Designing a Minibinder for a TetR/AcrR Family Regulator

An exposed phenylalanine sits at the centre of a helical site on the target, a TetR/AcrR family transcriptional regulator C-terminal domain-containing protein from Eubacteriales. A 65-residue minibinder lays two helices across it. All structures and outcomes here are computed predictions, untested by experiment.

Target sequence: MKAMIAETFFSMARGKSMDKITVTDLVERCKISRQTFYYHFKDIMDVLEWAMEETVGRTLERSLKVGSDQEAMEIFVSMMLENRDFIRHLLHSQHREQIERIIVDGVRSYLWKAYQLRSPRHTISHTDLELMLDFGAYGLSGLMLQVGQQEQVDEKRLADQLCRLLTGRLFTALPGKA

Starting binder sequence: SARREEKKRKLRRAKRLYPALQREYEESKRSGEDPDFTKLLKNFVNVAKSFIRKLERELAAEAAS

This is the structural model for those sequences.
């Protein structure tokens, strides 16, 4: 049910501003009641938040099947590029600030879960980990909007640069222990 | 408060990170060998600067309340 509602919403949002999509319009297109919609979601923005969580989960599942941080970053970069034009379209909404928070929170959630599942040892302090997650979430989210200005993107090279920046170069500048 | 002390720790760490990012950016810019990497570094420098400003504003607001 949630997946069908979300797919219908995104189909409508590709054709017009999401600000013009009402719950009434959405349930009409889905052929469901308003009561059925509100059983699953609080509002339209909750649909977007749910879809981000689903995307994070699928991307993470794919990243767990690869053996290196480089390959995992390539999967993230590929997901980012697949969605960049649609995300830019959504950011024309009057809800831009909330949409930006949903994106940043999603990226942060991905980085946190990836850290938990790919790191065999936890030698970094809690404070440094939280800084890494916040910085990565904002930095990667902001980069999504900039990369879309380039016609050709070398995904493997970009992933390599991001890996070196986030895992190697930046965190050698921080104390290893609290 | 515990939240205020955590923000102070984050701010101190971010202020250590910023000079390292700025140095990487300036070296990349100077070499000119990889303009795309230079743009990436500039993005992260700006994010670090914005993050420091946000934490400073939040800490100042908490001190005033």

Below, residues numbered above 100 are the target's, and the rest are the binder's. The central Phe135 meets Leu17 and Leu21 from the binder's first helix, and Phe44 and Val47 from its second. Each variant is made from, and compared with, the incumbent, the best design so far.

Changing leucine 17 to methionine probably leaves the binder holding the target just as tightly. The flexible methionine keeps the contact with Phe135 and also reaches Leu170, while Asn43 loses touch with Gln146. Leucine stays.

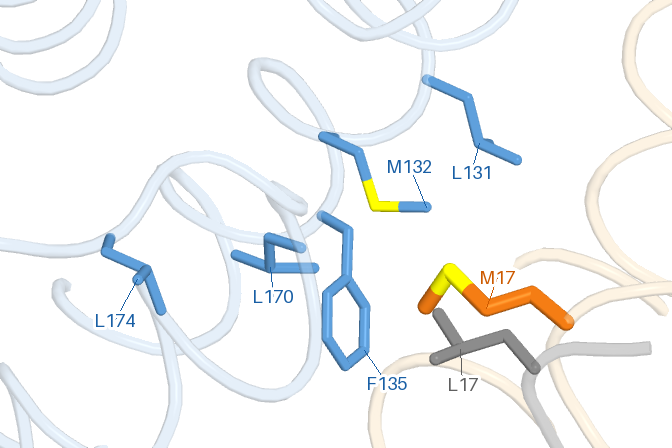
Leucine 17 to methionine beside Phe135 and Leu170, with the old side chain gray, the new one orange and target residues blue. Dashes in these pictures mark polar contacts in a single prediction; some don't hold up in repeat predictions, and the text doesn't count them.

With leucine 40 changed to valine, binding is presumably enhanced. This second-helix residue keeps Leu143 but gives up Leu162, and Asn43 again loses Gln146, so the contacts do not explain the gain. The variant becomes the incumbent.

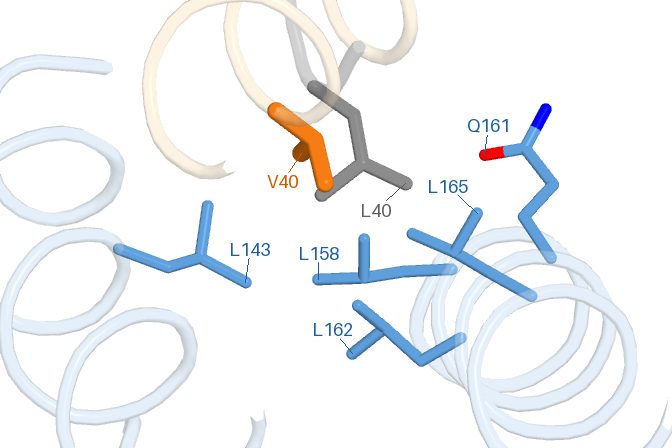
Leucine 40 to valine, with Leu143 and Leu162.

Aspartate 34 to glutamate, in the loop between the helices, looks like an even trade in the model. Aspartate forms a salt bridge with Arg157 and a hydrogen bond with Gln161, whereas the longer glutamate pairs with Arg164. Aspartate is retained.

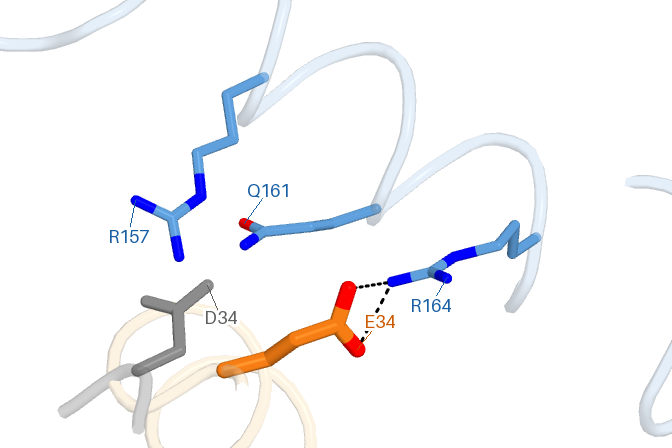
Aspartate 34 to glutamate, with Arg157, Gln161 and Arg164.

The variant combining phenylalanine 37 to methionine and phenylalanine 44 to arginine is modelled as a far weaker binder, with no reliable placement on the target. In the incumbent, Phe37 rests on Gln161, and Phe44 lies among Phe135, Gly139, Leu165 and Leu166. Burying a charge there is the likelier fault, although the replacements are not separated.

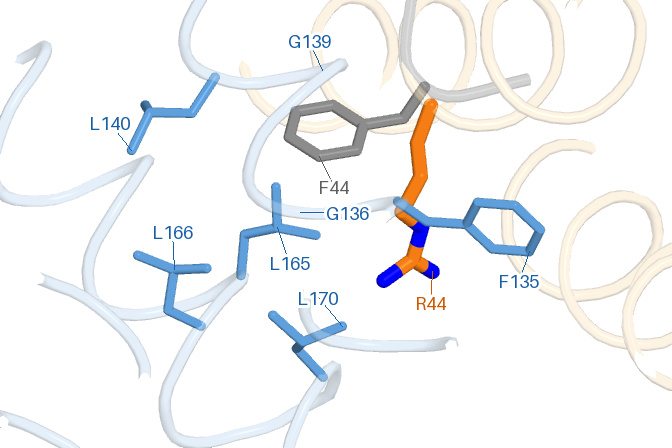
Phenylalanine 44 to arginine, with Phe135, Gly139, Leu165 and Leu166.

For glutamate 6 to aspartate, estimated affinity is close to the incumbent's. Near the start of the first helix, glutamate only grazes His126 and aspartate only grazes Thr127, so neither acid seems to contribute much. Glutamate remains.

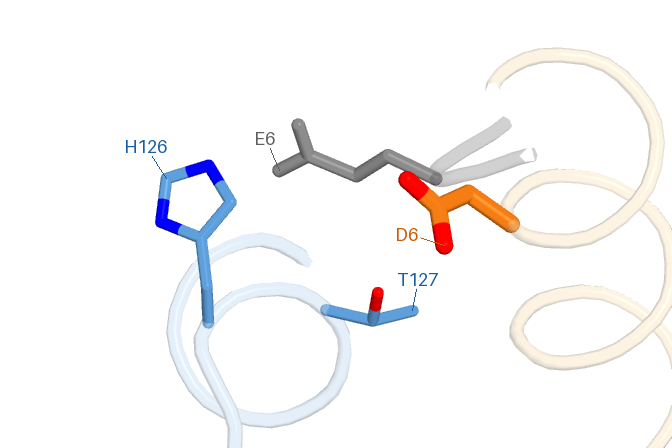
Glutamate 6 to aspartate, with His126 and Thr127.

Together, glutamate 6 to phenylalanine and serine 50 to methionine probably tighten binding. The new ring lies against His126, Thr127 and Glu130, and methionine reaches Tyr138 where serine had no lasting contact. Ala14 also settles against Leu131. Either larger side chain could help by covering more surface, and both are carried forward.

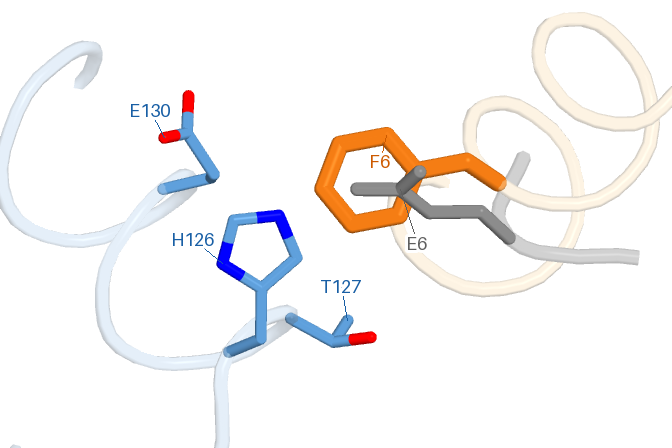
Glutamate 6 to phenylalanine, with His126, Thr127 and Glu130.

With asparagine 43 changed to histidine, binding is presumably maintained. Histidine preserves the hydrogen bond to the Gly139 backbone, adds others to the Leu143 backbone and Gln146, and lies over Gly142. Losses elsewhere may offset this, as Leu17 leaves Phe171 and Val47 leaves Tyr138. The incumbent stands.

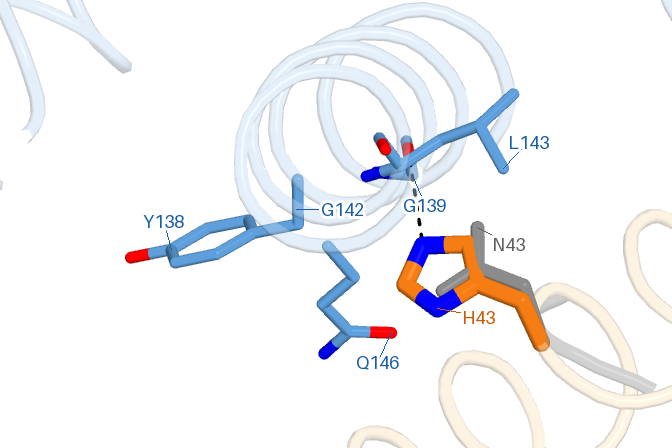
Asparagine 43 to histidine, with Gly139, Gly142, Leu143 and Gln146.

Phenylalanine 6 to asparagine with valine 47 to isoleucine looks like a large step backward, and no dependable complex is predicted. The pair removes the ring from His126, Thr127 and Glu130 and enlarges a side chain fitted against Phe135, Tyr138 and Gly139. Lost packing, crowding or both could be responsible.

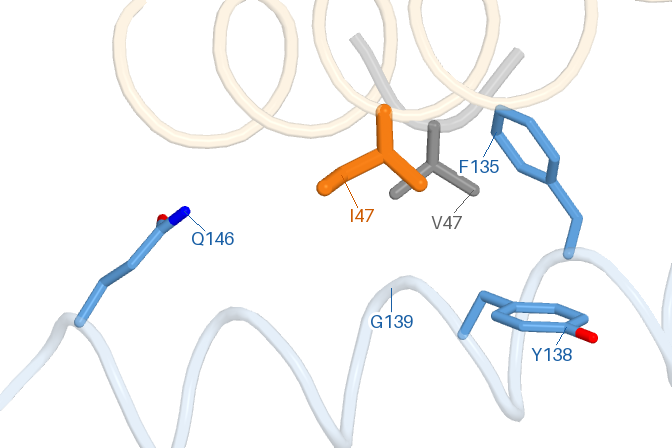
Valine 47 to isoleucine, with Phe135, Tyr138 and Gly139.

The reversal of valine 40 to leucine is modelled as a weaker binder. Leucine presses on Leu143, Gln161, Leu162 and Leu165, which valine only brushes here, and Ala48 gains Phe135. However, Ala14 loses Leu131 and Leu21 loses Phe135, suggesting that the fuller local fit costs the first helix some grip. Valine stays.

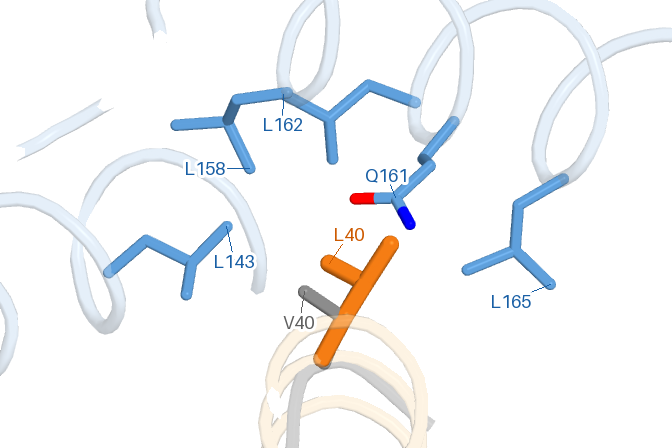
Valine 40 to leucine, with Leu143, Gln161, Leu162 and Leu165.

Combining aspartate 34 to serine, phenylalanine 37 to leucine and leucine 41 to glutamate gives an estimated affinity below the incumbent's. Serine reduces the Arg157 salt bridge to a hydrogen bond and loses Gln161, Leu37 still meets Gln161, and Glu41 gives up a faint contact with Leu165. The cost cannot be assigned to any one replacement, and none is kept.

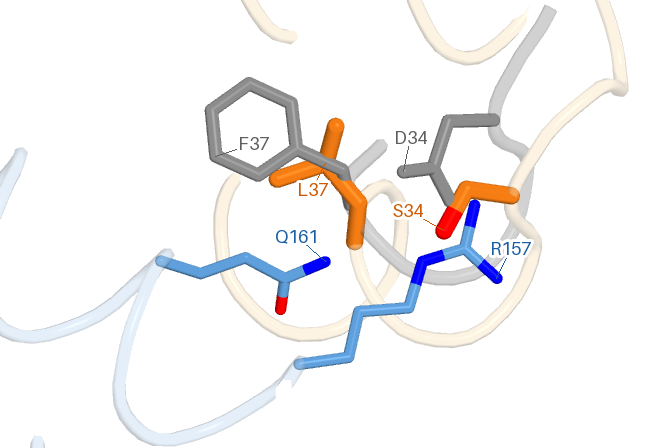
Aspartate 34 to serine and phenylalanine 37 to leucine, with Arg157 and Gln161.

Aspartate 34 to asparagine with phenylalanine 44 to tyrosine probably weakens binding severely, leaving the binder's position uncertain. Asparagine removes the charge facing Arg157, while tyrosine brings a hydroxyl toward Phe135, Leu162, Leu165 and Leu166. As with arginine, polarity in this hydrophobic pocket is a plausible but unisolated cause.

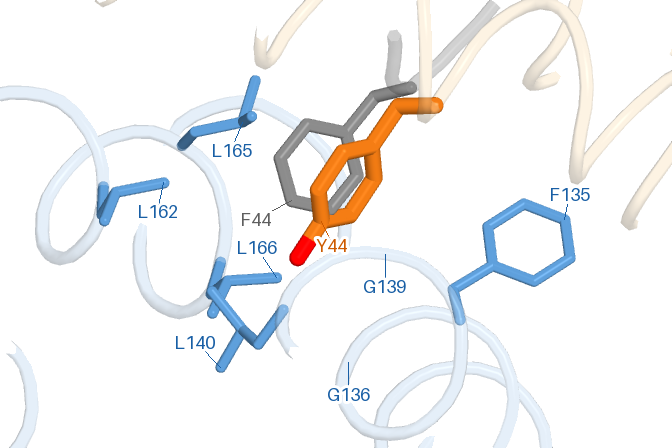
Phenylalanine 44 to tyrosine, with Phe135, Gly139, Leu162, Leu165 and Leu166.

With leucine 17 changed to glutamate and phenylalanine 51 to lysine, binding is presumably much reduced, and the model finds no convincing arrangement. In the incumbent, Leu17 touches Leu170 and Phe171, and Phe51 covers Leu131, Asp134 and Tyr138. Both replacements put charge against largely nonpolar surface, where shedding water is costly.

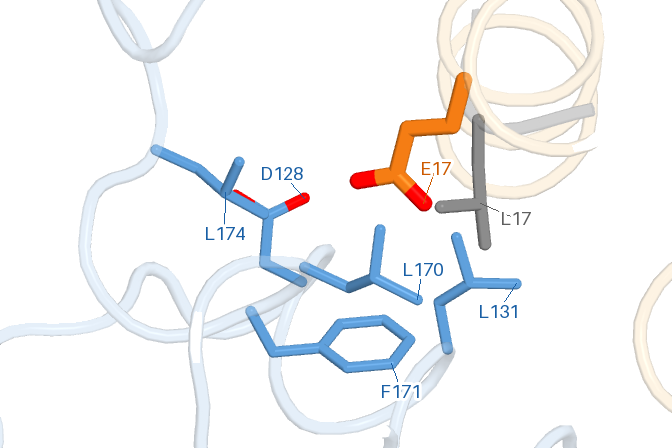
Leucine 17 to glutamate, laid onto the earlier design's pose, with Leu170 and Phe171.

Phenylalanine 51 to leucine looks like a large improvement in the model. Leucine keeps Asp134 and Tyr138 but exchanges Leu131 for Phe135. A smaller side chain that is still hydrophobic may let the second helix sit more snugly against the central ring. This variant becomes the incumbent.

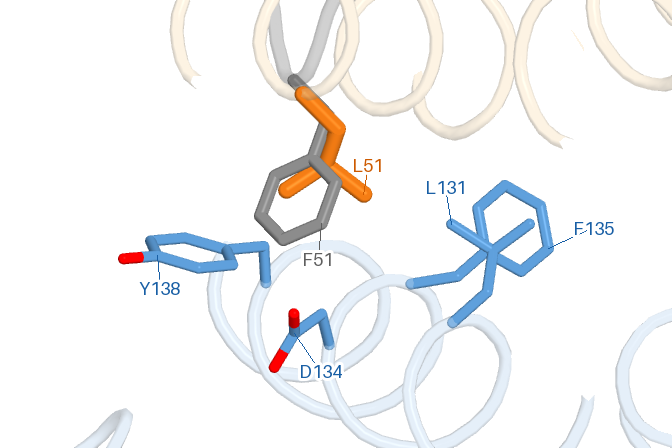
Phenylalanine 51 to leucine, with Leu131, Asp134, Phe135 and Tyr138.

The variant with lysine 10 to glutamate and leucine 17 to valine is modelled as a far weaker binder. Lys10 lies along Glu130 and Leu131 and forms a salt bridge with Asp134, whereas glutamate shifts to Thr127 and sets a like charge near Asp134. Valine loses Phe135 and scarcely reaches Leu170. Repulsion and lost packing may both contribute.

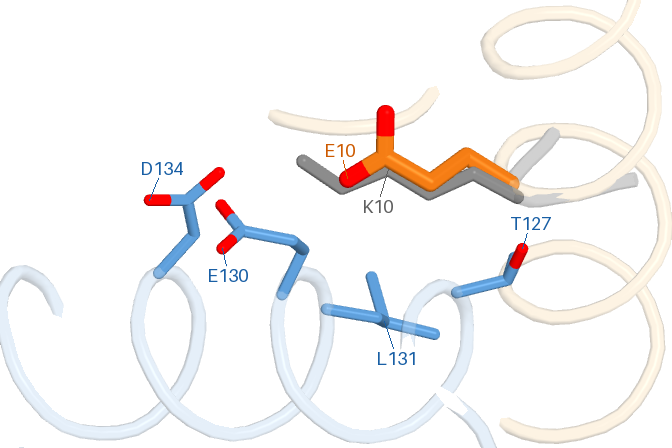
Lysine 10 to glutamate, with Thr127, Glu130, Leu131 and Asp134.

For valine 47 to leucine, estimated affinity falls far below the incumbent's. Leucine keeps Tyr138 but loses Phe135. Asn43 loses its hydrogen bond to Gly139, and Lys10 and Ala14 lose packing, although Asp36 and Phe37 gain some near the loop. The extra bulk seems to tilt the binder, which would also fit the earlier isoleucine result.

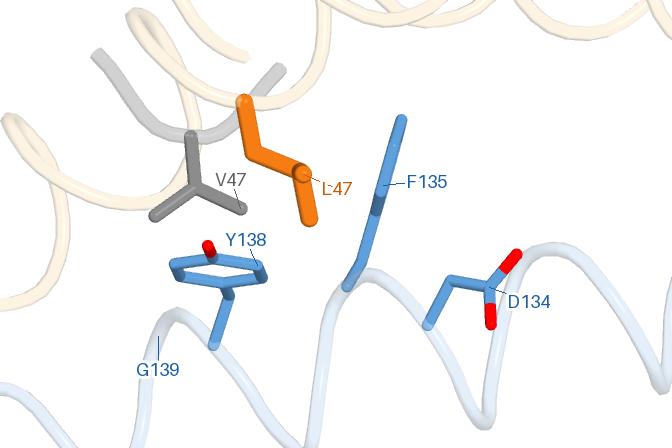
Valine 47 to leucine, with Phe135, Tyr138 and Gly139.

Together, arginine 4 to isoleucine, valine 40 to leucine and asparagine 43 to histidine probably strengthen binding. Position 4 makes no lasting target contact in either form. Leu40 extends beyond Leu143 to Leu158, Gln161, Leu162 and Leu165, while His43 keeps the hydrogen bonds to Gly139 and Gln146 and adds packing on both Gly139 and Gly142. Phe37 gains Arg164 and Leu165, and Leu41 also meets Leu165. Neither Leu40 nor His43 helped alone earlier, so the gain may depend on their combination, on Leu51 or on Ile4. All three replacements are carried forward.

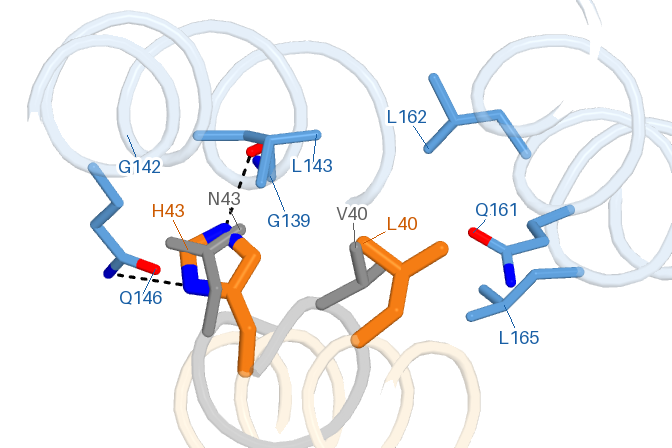
Valine 40 to leucine and asparagine 43 to histidine, with Gly139, Gly142, Leu143, Gln146, Leu162 and Leu165.

With arginine 16 changed to lysine and aspartate 34 to phenylalanine, binding is presumably maintained. Position 16 loses Pro175, and the Arg157 salt bridge gives way to a glancing contact. Asp36 trades packing on Arg157 for a hydrogen bond to Gln161. These peripheral contacts appear dispensable, and the incumbent stands.

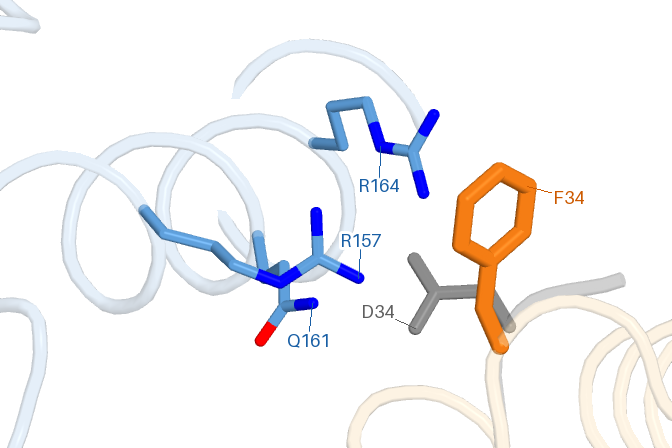
Aspartate 34 to phenylalanine, with Arg157, Gln161 and Arg164.

The best design overall therefore carries Ile4, Phe6, His43, Met50 and Leu51, with the original Leu40 restored. It is confidently placed on the target and predicted to bind far better than the starting design.

Final binder sequence: SARIEFKKRKLRRAKRLYPALQREYEESKRSGEDPDFTKLLKHFVNVAKMLIRKLERELAAEAAS

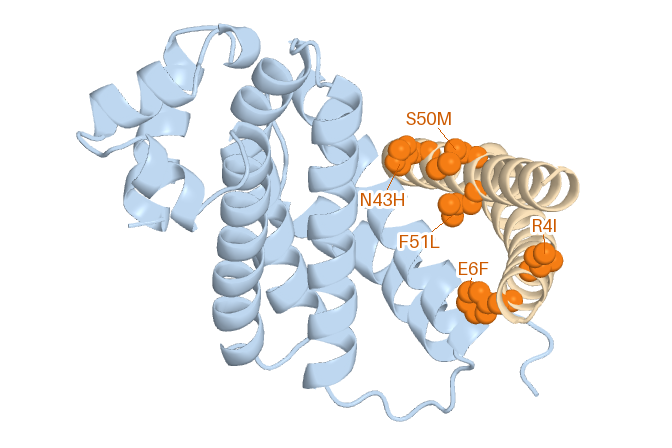
The final complex, with the target pale blue, the binder pale orange and side chains that differ from the start as orange spheres.

The predictions favor a closely fitted hydrophobic core around the target's Phe135, Tyr138 and Gly139. On the binder, this means phenylalanine at 44, a compact valine at 47, leucine in preference to phenylalanine at 51, and leucine or methionine at 17. Phe6 and Met50 are favored as a pair that extends the packing, and a positive residue at 10 complements the target's Asp134. Position 40 takes valine or leucine depending on the rest of the design, and position 43 suits asparagine or histidine, both able to hydrogen-bond to the Gly139 backbone. Loop position 34 is comparatively permissive. The predictions argue against added bulk at 47 and, on the evidence of combined replacements, against polar groups at 44, charge at 17 or 51, a shortened side chain at 17, and an acid facing Asp134.